# Tuning a minibinder against Coemansia profilin

The target was profilin, a small actin-binding protein, from the fungus Coemansia. The site lay mostly on its N-terminal and C-terminal helices, with a rim of strand and loop residues.

Target sequence: MSGWDQYVQQIASMGGVEKVAIVGEYHDASTNAVQKSVWAKNSGFKDDAASTKCLLDLLDFQNNIPTFQASGIYPEPNVKFMFVRPDENYIVGKKNQDTLYVVSFKQGVFVVIHNSEGVAGNILNTVNKLADHIRTSYGA

Starting minibinder, 75 residues: SPLTPEEVAEARRLLRRKIREAIRSGMPVASVPPNVFREVKGEPESSDDYWERLDQQAKIFAEVAREVEAEEAAR

Here is the predicted structure of the unmutated complex.
């Protein structure tokens, strides 16, 4: 079990949390290209190519705020969350009683969806604290 | 409970290997998951224990990364 899997399990154990992913990117020296991939997720997110692409596209969320405001946030194919608010390192989306957070830790993001049983303040604070821990580890 | 000196030493050895492997593969240090405390210590006893271990782990990771980066740059 990787350290990324351990972070996913920590968040997924919180009440009301249904879907958790960590998506990251790194430079591949052999190809001199940026590689994006899902570093870890729970079973809430599907494994197919379309679902994976939706998650990978969230890596660049900070450059897409106007698009999210106009057209919504799609963490999964054909699943639209209404953009609620940005912050320096995260965004919040809502769909019916579900809440979406996309939280940056520099080289990657947490993608978290919880239902109405989830305590939004506690979940977001936990994800932000994990993101801060990762940034501190990397000297950011 | 914080990592013992033996657990810190083991965490440092593990992180040095992982970070060196990443650098030599052309991967960023930030692609290495910083959390290895479960590999060197059991499950945390409480929420406060978990966060305390993460704080300690972040300091260990940052220190080791600087050391390995300097060593590889000097090579």
């Amino acid at each position: 079990m990787s350290g990324w899997d351990q972070y996913v399990q920590q968040i997924a154990s919180m009440g009301g949390v249904e879907k958790v992913a960590i998506v990251g990117e790194y430079h591949d020296a052999s190809t001199n290209a940026v590689q994006k991939s899902v570093w870890a997720k729970n079973s809430g997110f599907k494994d197919d190519a379309a679902s994976t692409k939706c998650l990978l596209d969230l890596l660049d969320f900070q450059n897409n705020i106007p698009t999210f405001q106009a057209s919504g946030i799609y963490p999964e194919p054909n699943v639209k969350f209404m953009f609620v608010r940005p912050d320096e390192n995260y965004i919040v989306g809502k769909k019916n009683q579900d809440t979406l957070y996309v939280v940056s830790f520099k080289q990657g993001v947490f993608v978290v969806i919880h239902n109405s049983e989830g305590v939004a303040g506690n979940i977001l604070n936990t994800v932000n604290k994990l993101a801060d821990h990762i940034r501190t580890s990397y000297g950011a | 409970s914080p990592l013992t000196p033996e657990e810190v030493a083991e965490a440092r050895r593990l992180l040095r290997r992982k970070i060196r492997e990443a650098i030599r593969s052309g991967m960023p240090v930030a692609s290495v998951p910083p959390n290895v405390f479960r590999e060197v210590k059991g499950e945390p006893e409480s929420s406060d224990d978990y966060w305390e271990r993460l704080d300690q782990q972040a300091k260990i990771f940052a220190e080791v990364a600087r050391e390995v980066e300097a060593e590889e740059a000097a090579r």

All structures and outcomes below were computed, so read them as plausible predictions that nobody has verified by measurement.

The starting binder used two elements. A long loop, with contacts from M27 to R38, ran across the target's Y26, Y138, W4 and Y7. Helix 2 laid Y50, W51, L54, A58 and F61 along the target's C-terminal helix. Each mutant was made from the best design at that point, which I'll call the working design.

## Helix 2 and the flanking loops

With S31→R in the long loop and Y50→K in helix 2, the modelled complex seemed far more loosely bound. S31 had only grazed the target's W4, W39 and Y138, while Y50 had rested on its Q10 and L130. The mutant could not be placed reliably. Losing an aromatic ring or adding two positive charges could each have been responsible.

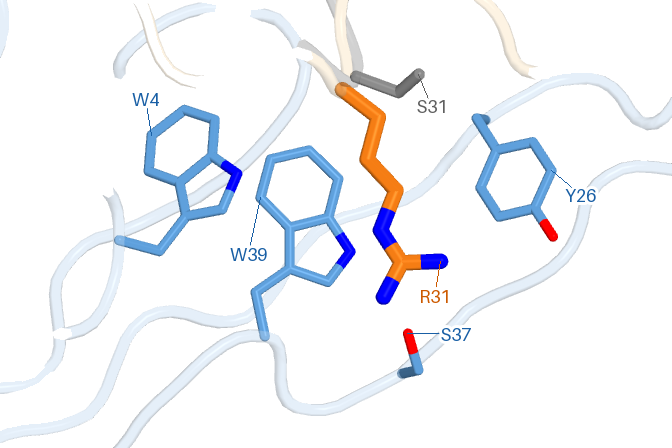
S31→R near target W4, Y26 and W39, with the old side chain in gray, the new one in orange and target residues in blue. Dashes in these pictures mark polar contacts in a single prediction; only those that persist from model to model count as bonds in the text.

Let's talk about Y50→Q with L54→F, both in helix 2. The pair was predicted to hurt binding badly. L54 had lain against target H133 and hydrogen-bonded to it through the backbone. No dependable pose emerged, but phenylalanine may have crowded that spot, and glutamine offers less nonpolar surface than tyrosine for covering target L130.

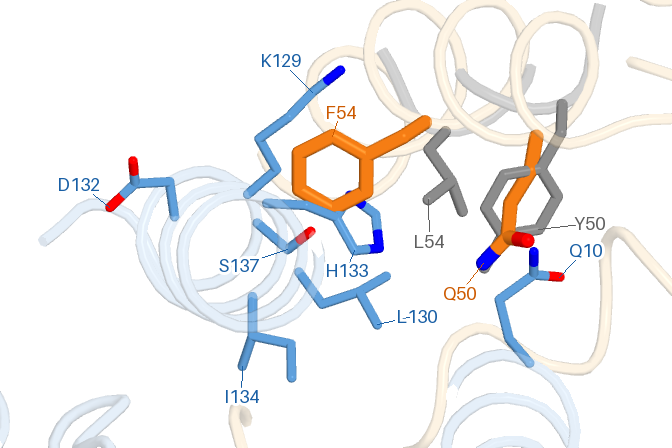
Y50→Q and L54→F laid onto the earlier design's pose, near target Q10, L130 and H133.

Next came L3→F, near the binder's N-terminus: predicted binding worsened. L3 had made no lasting contact with the target and the mutant's placement was uncertain, so the contacts don't explain this one.

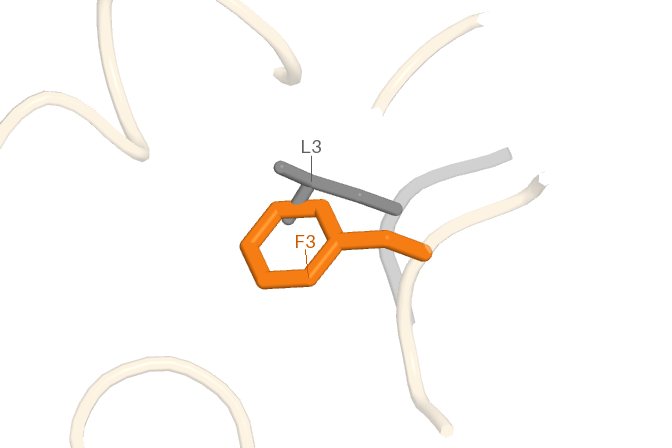
L3→F, with no target residue close enough to be drawn.

The model estimated that S31→I in the loop with A58→M in helix 2 greatly diminished binding. A58 had sat against the target's T136 and S137, where a long methionine might not fit. With two mutations and no trustworthy pose, that remained a guess. The starting sequence was still the working design.

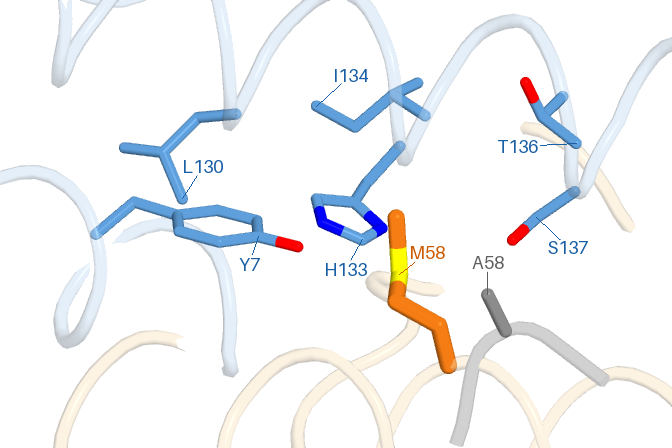
A58→M near target H133, T136 and S137.

## The long loop and the target's N-terminal helix

With L3→F and the loop mutation N35→P, the predicted complex seemed far more tightly bound. F3 made no steady contact. N35 had leaned on target Y7, whereas P35 touched target Y138 and made a backbone hydrogen bond to target Q6. The binder shifted, bringing its V36 onto target G3 and letting its Y50 and R53 hydrogen-bond to Q6. In exchange, its P28 left target Y26 and its A30 loosened from target Q107 and Y138.

Since L3→F alone had been harmful, the proline was the likely source of the gain. Its ring restricts the backbone and may have held the loop in a suitable shape. Both mutations entered the working design.

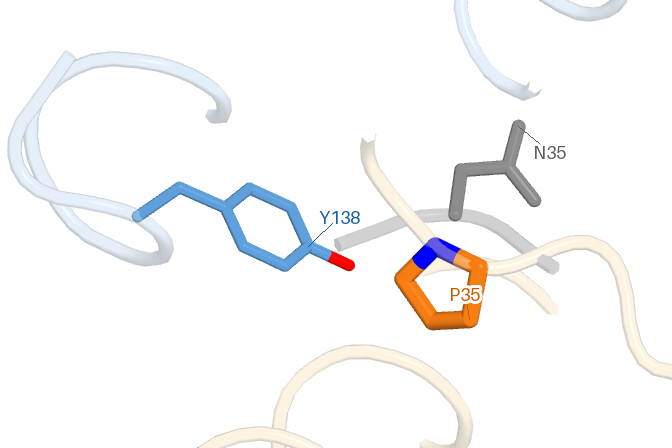
N35→P near target Y138, with the old binder laid onto the new pose.

Consider the loop neighbours V36→I and F37→Y. Together they were predicted to hurt binding severely. V36 had touched the target's G3 and Q6, and F37 had no regular partner. Each mutation added just one heavy atom, yet no convincing pose was found, and the contacts don't say which was responsible. Neither was kept.

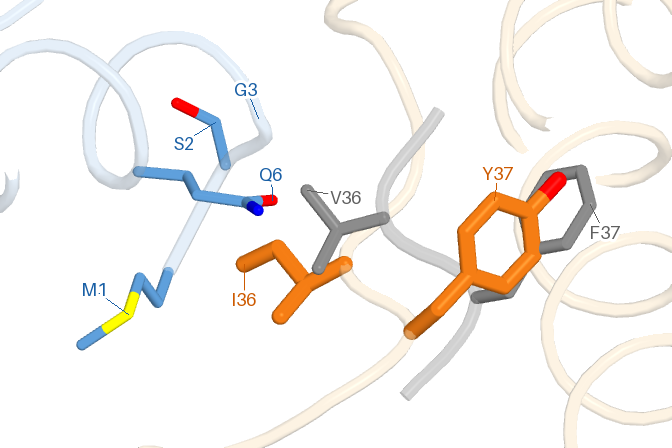
V36→I and F37→Y near target M1, S2, G3 and Q6.

For A30→V in the loop with R53→A in helix 2, the computed result was much weaker binding. V30 regained contact with target Q107 and Y138, including a backbone hydrogen bond, but A53 could not replace the arginine's hydrogen bond to target Q6. The binder moved, recovering several starting contacts while its P35 lost target Q6 and Y138 and its V36 lost target G3. The gains apparently did not cover the losses, and the pair was dropped.

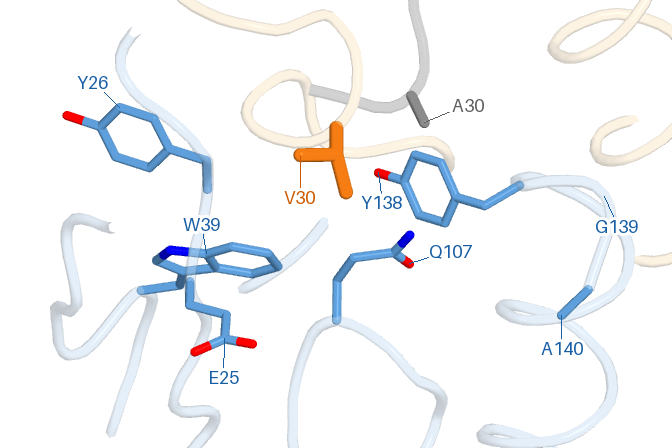
A30→V near target Y26, Q107 and Y138.

The model estimated that G26→N with V36→L, both in the loop, boosted binding. Binder position 26 stayed peripheral, brushing target D28 instead of A29. L36 lay against target Q6 and Y7, where valine had reached G3 and Q6. The pose shifted again: binder P28 and A30 recovered their original contacts, while P34 lost its packing on target Y7 and P35 left target Q6 and Y138.

A larger aliphatic side chain meeting a tyrosine ring is a reasonable explanation, though neither mutation was tested alone. Both were carried forward.

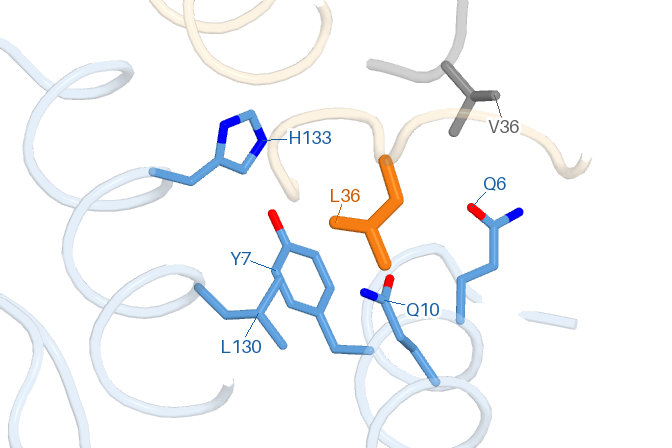
V36→L near target Q6, Y7 and Q10, with the old binder laid onto the new pose.

## Along the target's C-terminal helix

With A58→V and A62→S in helix 2, the modelled complex seemed much more loosely bound. A58 had nestled against the target's H133, T136 and S137, and A62 had skimmed the latter two. The mutant had no reliable pose. Branched valine may have been too wide here, and both replacements favor a helix less than alanine does.

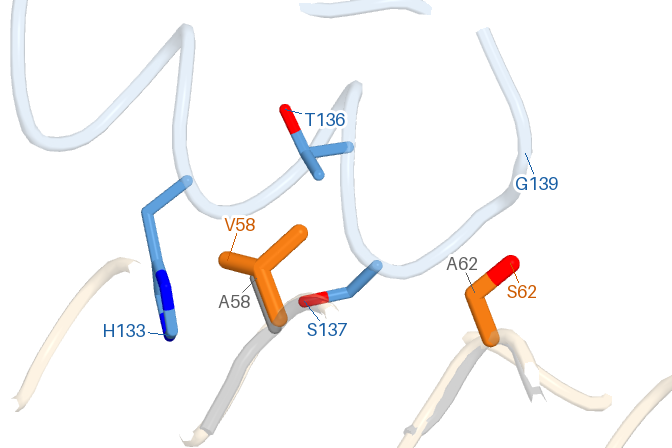
A58→V and A62→S laid onto the earlier design's pose, near target H133, T136 and S137.

Now take V32→L in the loop with L54→A in helix 2. This was predicted to hurt binding greatly. Both positions kept their backbone hydrogen bonds, to target Y138 and H133 respectively, but alanine no longer packed against the histidine. Binder S31 gained contacts with target W4 and W39, while binder M27, P34 and W51 lost theirs with target Y26, H133 and T126. My reading is that leucine's cover over H133 mattered beyond the hydrogen bond, although V32→L may have contributed.

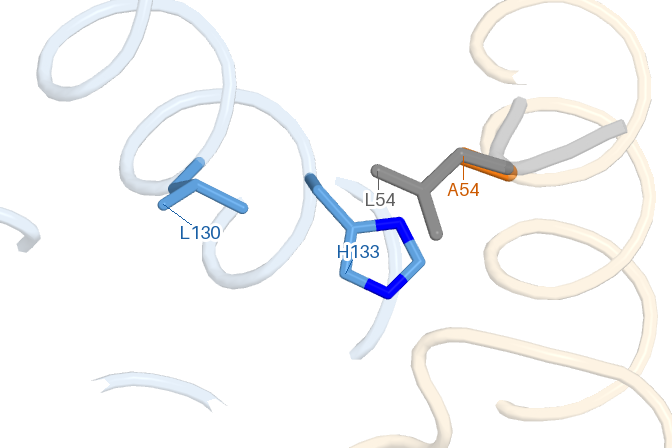
L54→A near target L130 and H133.

As for F61→L in helix 2, predicted binding worsened sharply. F61 had pressed against the target's S137 and Y138, and the leucine mutant could not be confidently positioned. Because leucine is also hydrophobic, this single mutation suggested that the ring's reach or flat face was what counted.

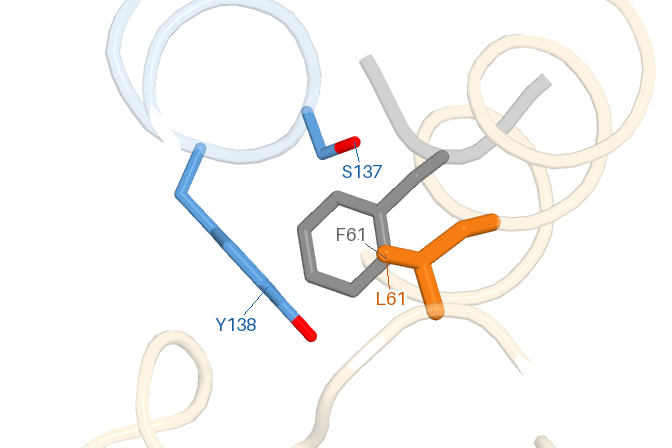
F61→L near target S137 and Y138.

The model estimated that A30→P in the loop strongly diminished binding. A30 had contacted target Q107 and Y138, with a backbone hydrogen bond to the latter. Proline removes the backbone NH and limits the available angles, either of which could have disrupted that arrangement, though there was no reliable pose to check. The working design came through these mutants unchanged.

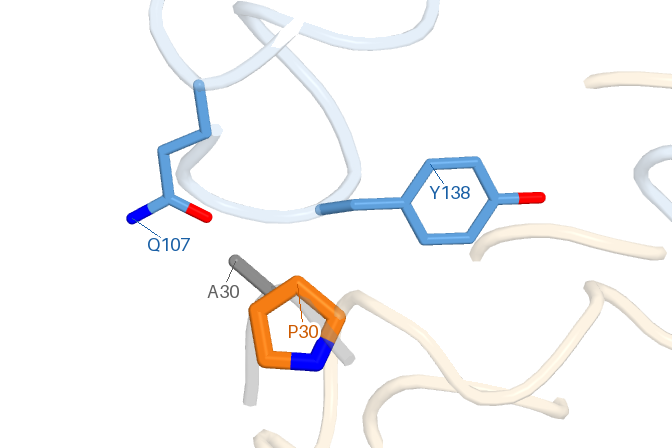
A30→P near target Q107 and Y138.

## The loop's centre and the edges of the interface

With L36→I in the loop, the predicted complex seemed more tightly bound. Isoleucine touched the same target residues, Q6 and Y7, and binder Q57 lost a contact with target H133, so the contacts don't explain the gain. Branching nearer the backbone may have steadied the loop.

I36 joined the working design. It had fared badly earlier alongside F37→Y, which suggests that the tyrosine or the different background was the trouble then.

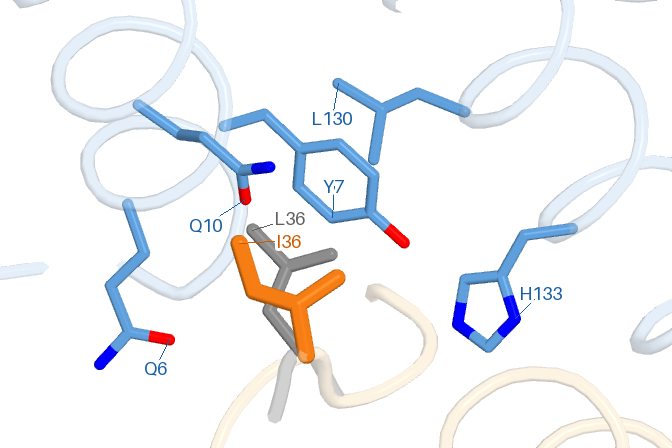
L36→I near target Q6, Y7 and Q10.

Let's turn to S31→R in the loop with A58→N in helix 2. They were predicted to hurt binding heavily and were discarded. S31 had lightly touched target W4, and A58 had sat against target T136 and S137. No clear pose resulted. Every enlargement at either position had fared poorly, consistent with limited room, but each came with a second mutation.

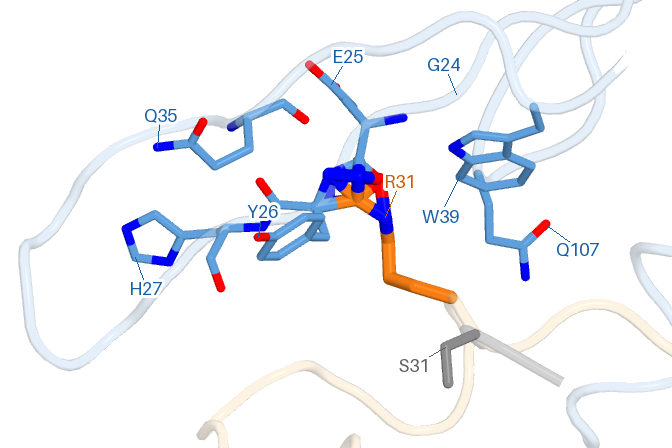
S31→R near target Y26, W39 and Q107.

Then there was the loop reversion P35→N: computed binding became far worse. By this point P35 made a backbone hydrogen bond to target H133, and with asparagine the binder had no well-defined placement. This isolated the proline's value. Its partners had changed between poses, so it probably served mainly to shape the loop. P35 stayed.

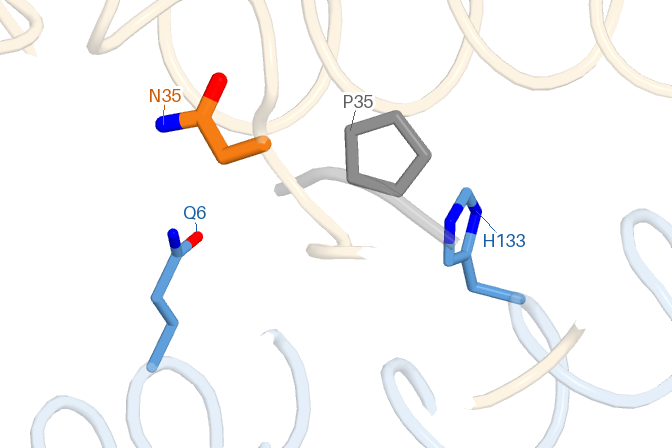
P35→N near target Q6 and H133.

The model estimated that P28→G with F37→I, both in the loop, left binding about the same. Glycine gave up proline's contact with target Y26, while isoleucine kept phenylalanine's with target Q6. New contacts from binder V29 to target Y138 and binder A62 to target S137 may have compensated. The pair was not adopted.

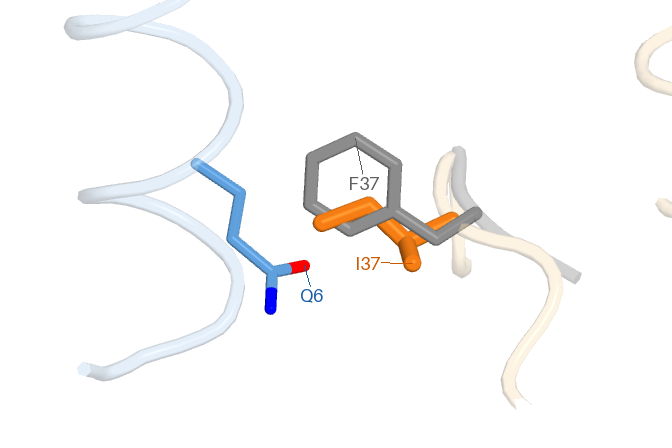
F37→I near target Q6.

With A62→T in helix 2, the modelled complex seemed far more loosely bound. A62 had only just reached the target's T136 and S137, and the mutant gave no dependable pose. Threonine may have crowded that edge or weakened the helix, so alanine was retained.

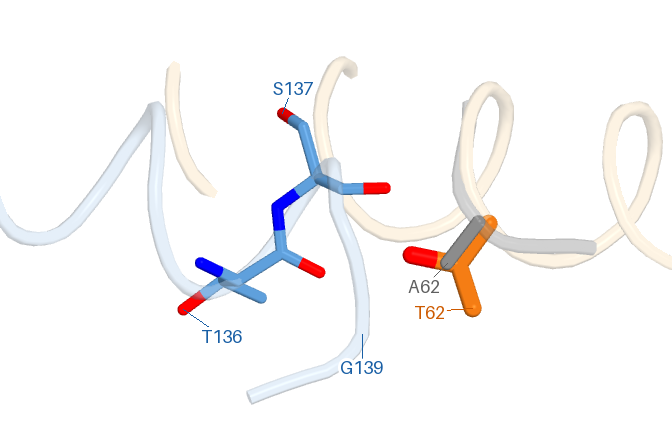
A62→T laid onto the earlier design's pose, near target T136, S137 and G139.

## The whole interface

The best design carried L3→F, G26→N, N35→P and V36→I, the last by way of leucine. It was predicted to bind far better than the start, with a confidently modelled interface.

Final sequence: SPFTPEEVAEARRLLRRKIREAIRSNMPVASVPPPIFREVKGEPESSDDYWERLDQQAKIFAEVAREVEAEEAAR

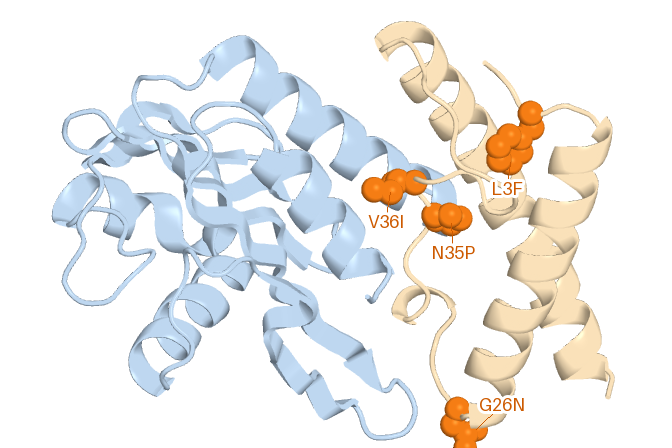
The final complex, with the target in pale blue, the binder in pale orange and side chains that differ from the start as orange spheres.

The predictions favor a shaped, largely nonpolar loop over this target's aromatic residues. Binder A30 and V32 offered backbone hydrogen bonds to target Y138, P33 covered target G3 and W4, and P34 bridged both terminal helices. The clearest loop preferences were proline at 35 and isoleucine over leucine at 36, against target Q6 and Y7. Binder positions 28 and 37 tolerated one joint change.

On helix 2, the predictions favor keeping an aromatic ring at 61 beside target Y138 and alanine at 62. Paired mutations gave weaker support for tyrosine at 50 against target Q10, leucine at 54 over target H133 and alanine at 58. Binder W51 covered target T126, K129 and L130 but was never varied. The changes to avoid are proline at 30, asparagine at 35, leucine at 61 and threonine at 62, and, more tentatively, extra bulk at 31 or 58.